Engineer: The binder covers a mostly helical surface of bacterial phosphoribosyl-ATP pyrophosphatase, taking in a nonpolar stretch near the N-terminus, an adjoining loop and an acidic patch.

The target sequence is: MTEQNHILDAVYGVILARKATQTENSYTASLMRKGLDSVLKKVGEEATELVIAGKGGVADEVVYEAADLFFHTLLLLSYQDIPLERVYTELRRRFGISGIDEKNSRTT

The starting minibinder, of 91 residues, is: SAEEDKREIERLLAEFKATGRSEETLEALLDIIDAAMIRLQEIKESGDDDKEAKREAYAVLAAAMDAILEMIQEVRAGKGVPDADMKRLIV

This is the structural model for those sequences.
Amino acid sequence: MTEQNHILDAVYGVILARKATQTENSYTASLMRKGLDSVLKKVGEEATELVIAGKGGVADEVVYEAADLFFHTLLLLSYQDIPLERVYTELRRRFGISGIDEKNSRTT
Amino acid sequence: SAEEDKREIERLLAEFKATGRSEETLEALLDIIDAAMIRLQEIKESGDDDKEAKREAYAVLAAAMDAILEMIQEVRAGKGVPDADMKRLIV
Repeated sequence: MTEQNHILDAVYGVILARKATQTENSYTASLMRKGLDSVLKKVGEEATELVIAGKGGVADEVVYEAADLFFHTLLLLSYQDIPLERVYTELRRRFGISGIDEKNSRTT
Repeated sequence: SAEEDKREIERLLAEFKATGRSEETLEALLDIIDAAMIRLQEIKESGDDDKEAKREAYAVLAAAMDAILEMIQEVRAGKGVPDADMKRLIV
């Protein structure tokens, strides 16, 4: 599982590569050069676009905006030097618990 | 165009498979990704909801990422030497 390259891992790697090189014509590098507030603003904008797409009910538009939001979330993680694996670890903590079948254990 | 970008992506992947050298191929794929993202930003800033142009740019991004994923599989199989950027892609 952790050794399998998922599309999100590949996208995160692309972002890291452009961050490291600071290529002049790179969207990623350009946004990062503008600073944290610009990165955060972009995440908020894409989240708003996803809400609008969700209200519109066109599946392709929802998929498009969701992917755009995922990309900019990964960009923020990279900007702040937060490994993507930490997000996976948090999700596994919330949903990946095993040892005792959690679906059958509705403990108080 | 999206079709020209897709043909170039296929050419780049074939060149990598023939030579095993990832650095120039990966850089070219990253440039294609950058151009597609700039087009998406331009569409957004124009205020014109050109759904066809958005879909074309998205398809180019997907094709370039598929090529990168295939390059990663080739490197893991011993069919290429990863440069520093390629190593960042291999998790």

Analyst: Every structure and binding outcome here is predicted rather than measured. Replacements are in the binder, and the partners they touch belong to the target.

Engineer: Arg88, on helix 4, rests against target Leu16. What does p.Arg88Tyr do?

Analyst: Predicted affinity is about the same, so the starting design remains the current lead. Tyrosine also reaches target Ala17 and Ala20, to no evident benefit.

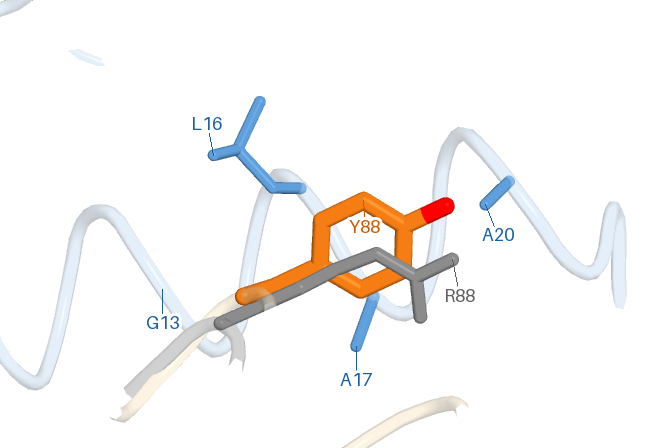
Binder p.Arg88Tyr near target Leu16, Ala17 and Ala20, with the old side chain gray, the new one orange and target residues blue. These views use one predicted model apiece and draw its polar contacts as dashes; only those that persist from model to model count as bonds in the text.

Engineer: What about p.Arg76Lys, on helix 3? The arginine hydrogen-bonds to target Asn5 and the Glu3 backbone.

Analyst: Computed binding holds roughly steady, and the mutant isn't kept. Lysine only grazes target Gln4, suggesting those bonds contribute little.

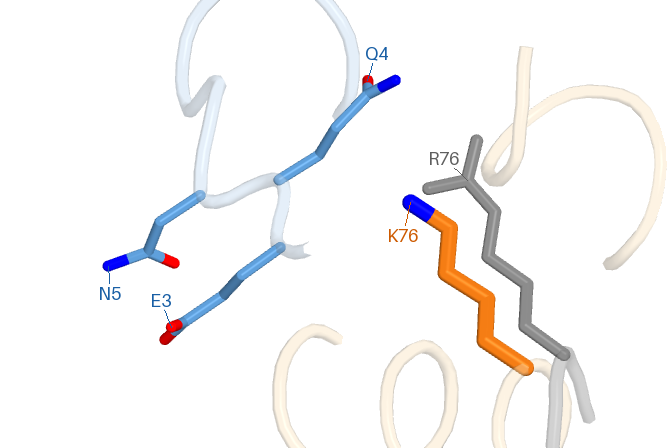
Binder p.Arg76Lys near target Glu3, Gln4 and Asn5.

Engineer: And p.Leu30Met with p.Leu69Ile? Leu30, on helix 2, touches target Val14 and Arg18; Leu69, on helix 3, touches Ala10.

Analyst: Predicted affinity is essentially unchanged, so neither stays. Met30 adds target Ala17 and a backbone hydrogen bond to Arg18, while Ile69 adds Ile7. Losses elsewhere, including binder Leu89's contact with target Val14, may offset these gains.

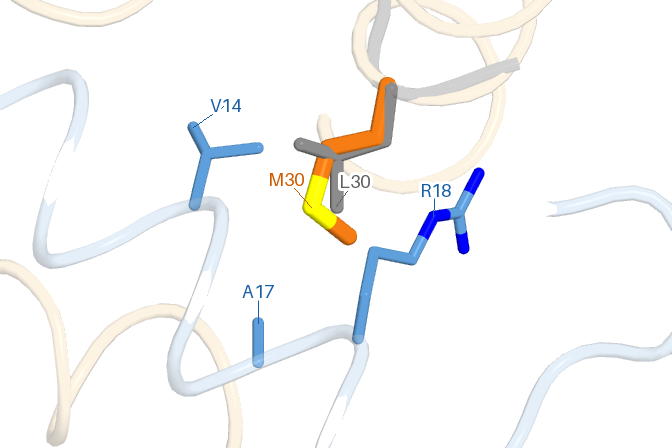
Binder p.Leu30Met near target Val14, Ala17 and Arg18.

Engineer: On helix 2, Ile33 touches target Val14, and Lys44 pairs with target Glu46 beside the like-charged Lys42. How does p.Ile33Val with p.Lys44Leu fare?

Analyst: Computed binding goes down, and the current lead stands. The mutant can't be placed reliably on the target. Reduced nonpolar packing, the missing salt bridge or both could be responsible.

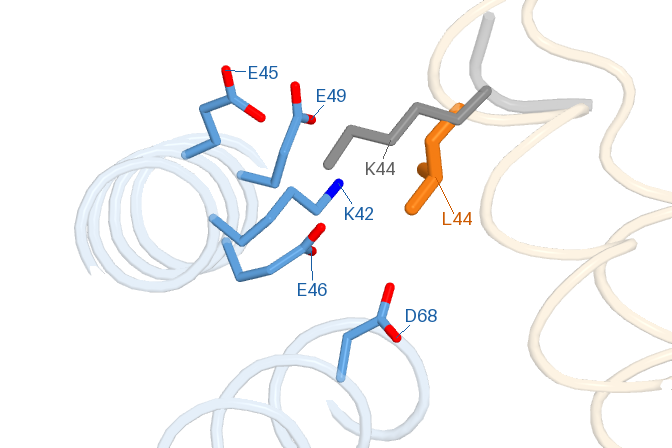
Binder p.Lys44Leu near target Lys42, Glu46 and Asp68.

Engineer: Next, p.Asp34Glu comes with p.Arg76Lys. Asp34, on helix 2, forms a salt bridge with target Arg18 and a hydrogen bond with Ser26; Arg76 meets Glu3 and Asn5.

Analyst: Predicted affinity is lower, so both are dropped. No dependable binding arrangement emerges. Since Lys76 alone is tolerated, glutamate is the likelier cause: it keeps the charge but may be too long.

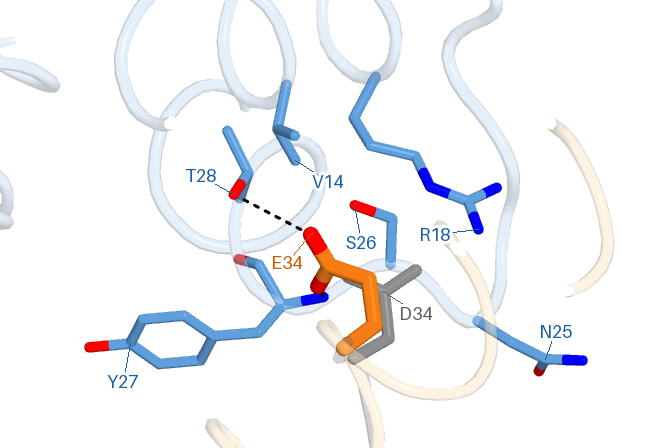
Binder p.Asp34Glu near target Arg18, Ser26 and Tyr27.

Engineer: Tyr58, on helix 3, lies against target Tyr64. What happens with p.Tyr58Arg?

Analyst: Computed binding goes up, making this the current lead. Arginine still lies against Tyr64 and adds a salt bridge to target Asp68. A long, positive side chain probably suits an aromatic ring surrounded by acids.

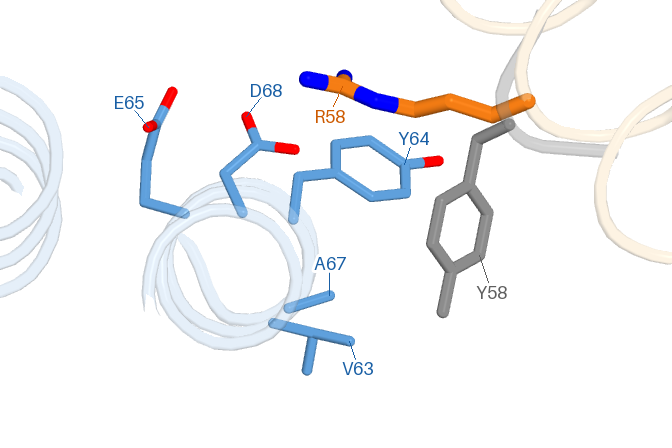
Binder p.Tyr58Arg near target Tyr64, Glu65 and Asp68.

Engineer: How about p.Ile38Phe with p.Leu69Met? Ile38, on helix 2, just brushes target Asn25 and Tyr27, while Leu69 contacts Ala10.

Analyst: Predicted affinity is higher, and both carry forward. Phe38 spreads across target Asn25, Ser26, Tyr27 and Ser30, and Met69 shifts to Ile7. Binder Lys44 also gains salt bridges to target Glu65 and Asp68. Better loop coverage may help, though this mutant can't separate the replacements.

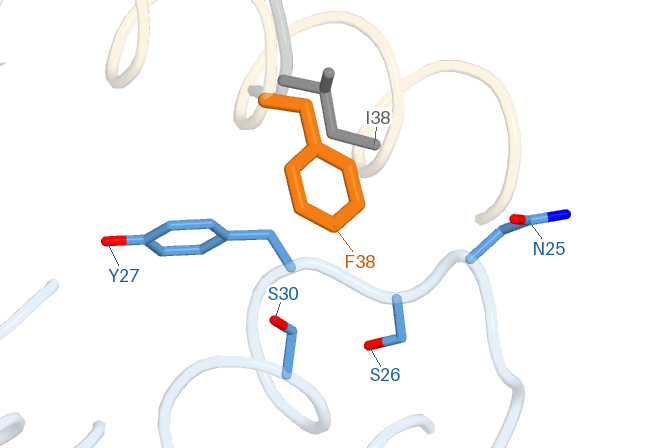
Binder p.Ile38Phe near target Asn25, Ser26, Tyr27 and Ser30.

Engineer: Asp34 now engages target Asn25 and the Tyr27 backbone as well as Arg18 and Ser26. What comes of p.Asp34Gln?

Analyst: Computed binding goes down sharply, so aspartate stays. The mutant's placement is uncertain. Glutamine is longer and neutral, which probably disrupts both the charge pairing and the fit against the loop.

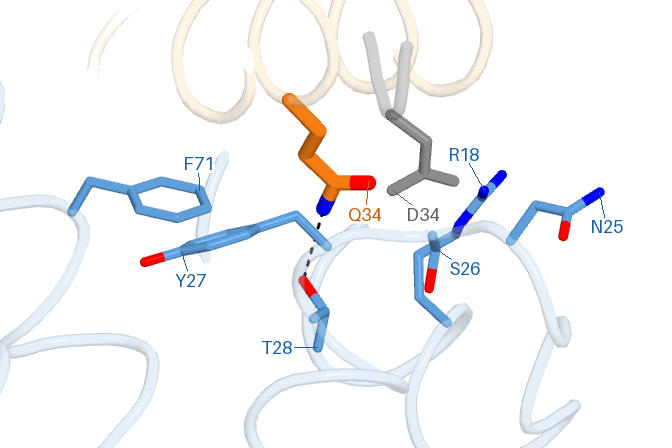
Binder p.Asp34Gln near target Arg18, Asn25, Ser26 and Tyr27.

Engineer: Asp31, on helix 2, also forms a salt bridge with target Arg18. And p.Asp31Asn?

Analyst: This mutant has higher predicted affinity and becomes the current lead. Asparagine hydrogen-bonds to Arg18 instead. With binder Glu27 and Asp34 already pairing with that arginine, removing a charge may ease repulsion among the acids.

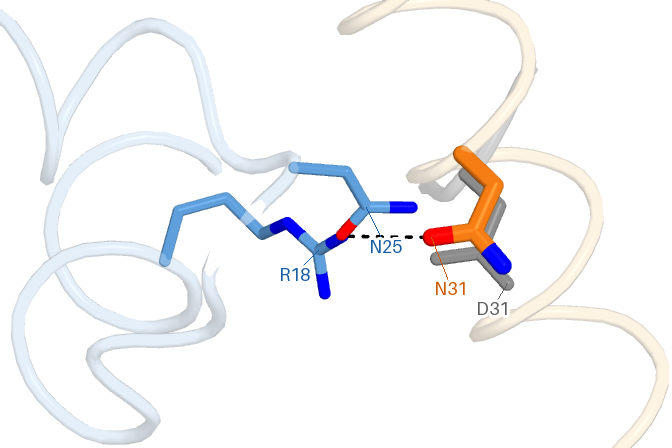
Binder p.Asp31Asn near target Arg18 and Asn25.

Engineer: Ile72, on helix 3, leans on target Asn5. What does p.Ile72Val give?

Analyst: Much lower predicted affinity, so isoleucine remains. Valine makes no consistent target contact; being one carbon smaller, it probably falls short of Asn5.

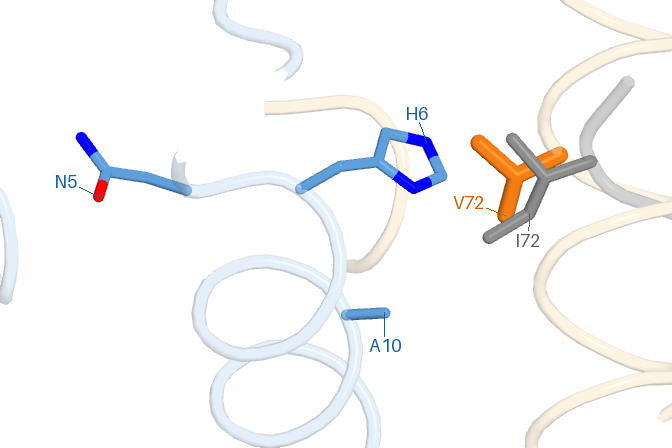
Binder p.Ile72Val near target Asn5, His6 and Ala10.

Engineer: Phe38 covers target Asn25, Ser26, Tyr27 and Ser30. What about the reversal, p.Phe38Ile?

Analyst: Computed binding goes down, and phenylalanine is retained. Isoleucine holds only Tyr27, and binder Arg58 loses its bridge to target Asp68. This isolates a contribution from Phe38, probably through its broad ring.

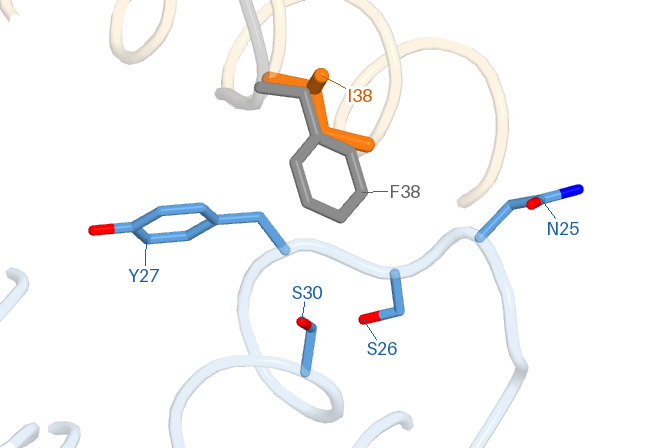
Binder p.Phe38Ile near target Asn25, Ser26, Tyr27 and Ser30.

Engineer: And p.Asp34Leu, where the aspartate links target Arg18 with Asn25, Ser26 and Tyr27?

Analyst: Predicted affinity is far lower, leaving the current lead in place. There is no trustworthy bound structure, but leucine's side chain can form neither salt bridges nor hydrogen bonds. Taken with glutamate and glutamine, it suggests this site needs both short reach and negative charge.

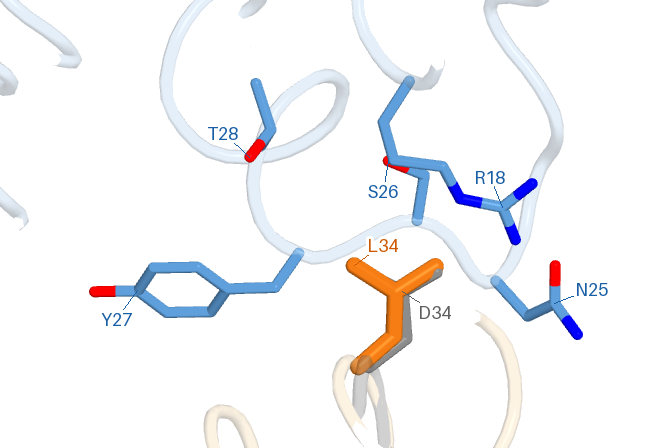
Binder p.Asp34Leu laid onto the earlier design's pose, near target Arg18, Ser26 and Tyr27.

Engineer: Now p.Leu30Met comes with p.Met37His, both on helix 2. Leu30 touches target Val14 and Arg18; Met37 touches Tyr27 and Phe71.

Analyst: Computed binding goes up, and both join the current lead. Met30 adds target Ala17, His37 keeps both aromatic partners, and binder Asp34 regains a hydrogen bond to target Ser26. Histidine's ring may suit its aromatic neighbours, but neither replacement is tested alone.

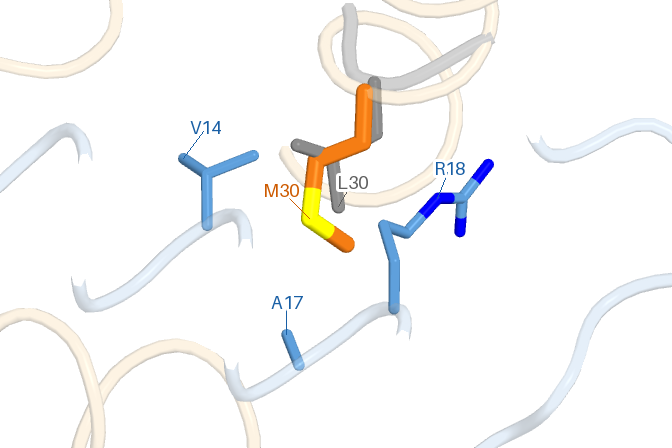
Binder p.Leu30Met beside target Val14, Ala17 and Arg18.

Engineer: Ile72 contacts target Asn5, and Arg88 now contacts Leu16 and Ala17. What follows from p.Ile72His with p.Arg88Thr?

Analyst: The pair lowers predicted affinity and is set aside. His72 merely skims target Gln4, and Thr88 keeps only Leu16. Losing the Asn5 contact echoes the valine mutant, though either replacement could contribute.

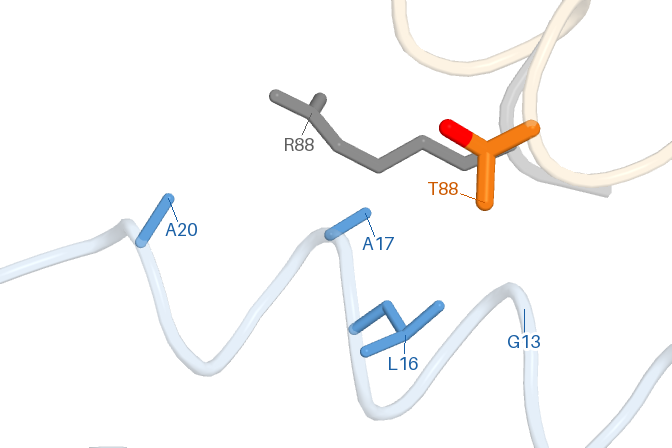
Binder p.Arg88Thr near target Leu16 and Ala17.

Engineer: What of p.Arg88Val with p.Leu89Glu? Arg88 meets target Leu16 and Ala17; Leu89 covers Gly13 and Val14, and its backbone hydrogen-bonds to Asn5.

Analyst: Computed binding goes down steeply, so neither is adopted. Val88 touches target Gly13, Glu89 has no stable contact, and binder Asp85 leaves target Ala17. A charge on this nonpolar patch plausibly dislodges helix 4, but valine may share the blame.

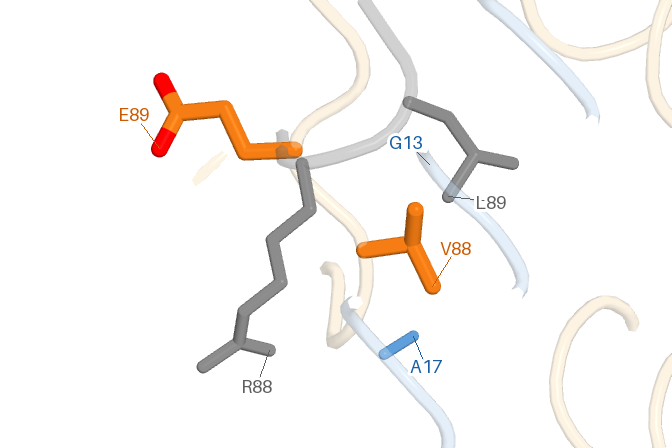
Binder p.Arg88Val and p.Leu89Glu near target Gly13 and Ala17, with the old binder laid onto the new pose.

Engineer: Met30 sits against target Val14, Ala17 and Arg18. How does p.Met30Lys compare?

Analyst: Its predicted affinity is much lower, and methionine stays. Lysine still touches Val14 and Arg18 but loses Ala17, and its positive charge probably repels the nearby arginine.

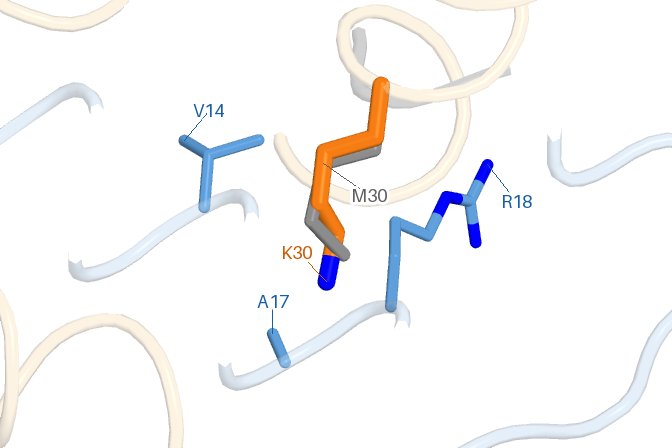
Binder p.Met30Lys near target Val14, Ala17 and Arg18.

Engineer: And p.Lys44Leu with p.Ile68Leu? Lys44 pairs with target Glu46, Glu65 and Asp68, while Ile68, on helix 3, scarcely reaches Val14.

Analyst: Computed binding goes far down, and the current lead holds. Leu44 touches only target Glu45, and Leu68 remains peripheral. The lost salt bridges are the likeliest explanation, although the replacements aren't separated.

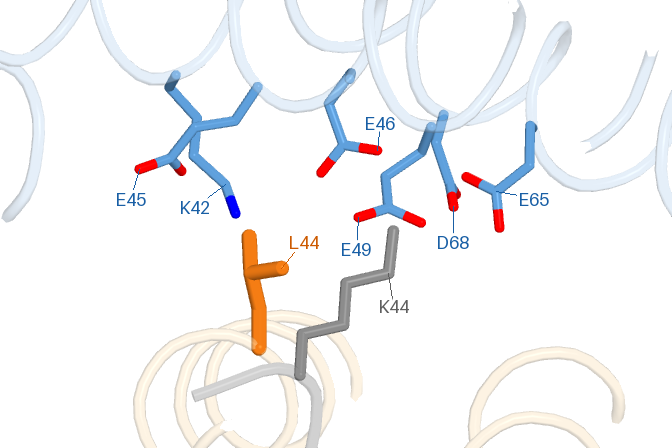
Binder p.Lys44Leu near target Glu45, Glu46, Glu65 and Asp68.

Engineer: Which design comes out best overall?

Analyst: The one carrying p.Leu30Met, p.Asp31Asn, p.Met37His, p.Ile38Phe, p.Tyr58Arg and p.Leu69Met. Its predicted affinity is far higher than the starting design's, and its interface is modelled with confidence.

Its sequence is: SAEEDKREIERLLAEFKATGRSEETLEALMNIIDAAHFRLQEIKESGDDDKEAKREARAVLAAAMDAIMEMIQEVRAGKGVPDADMKRLIV

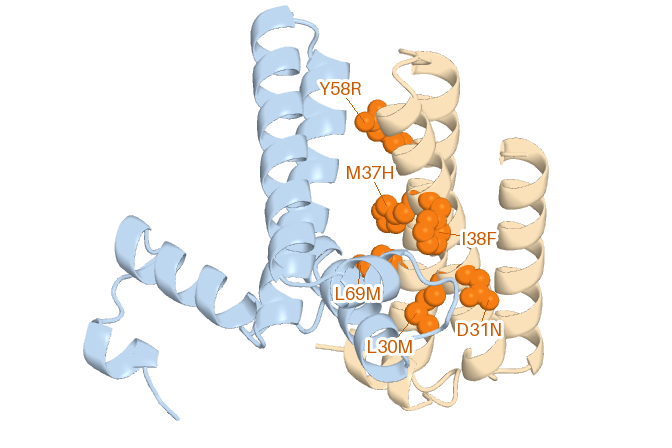
The whole final complex, with the target pale blue, the binder pale orange and side chains that differ from the start as orange spheres.

Engineer: So what does this target want from a binder?

Analyst: Around target Arg18 and the neighbouring loop, the predictions favor a short acid at binder position 34, a neutral hydrogen-bonding partner at 31 and a broad aromatic ring at 38. Binder His37 fits against target Tyr27 and Phe71, though its own contribution is unresolved.

Facing the acidic patch, they favor long positive side chains at binder 58 and probably 44. Along the target's N-terminal stretch, they favor nonpolar ones: binder Met30, Ile72 and probably Leu89, accompanied by Met69 and the untested Met65. Binder positions 76 and 88 tolerate some change.

The predictions disfavor lengthening or neutralizing binder Asp34, shrinking Phe38 or Ile72, and putting a positive charge at 30. On evidence from paired replacements, they also argue against removing the charge at 44 or placing an acid at 89.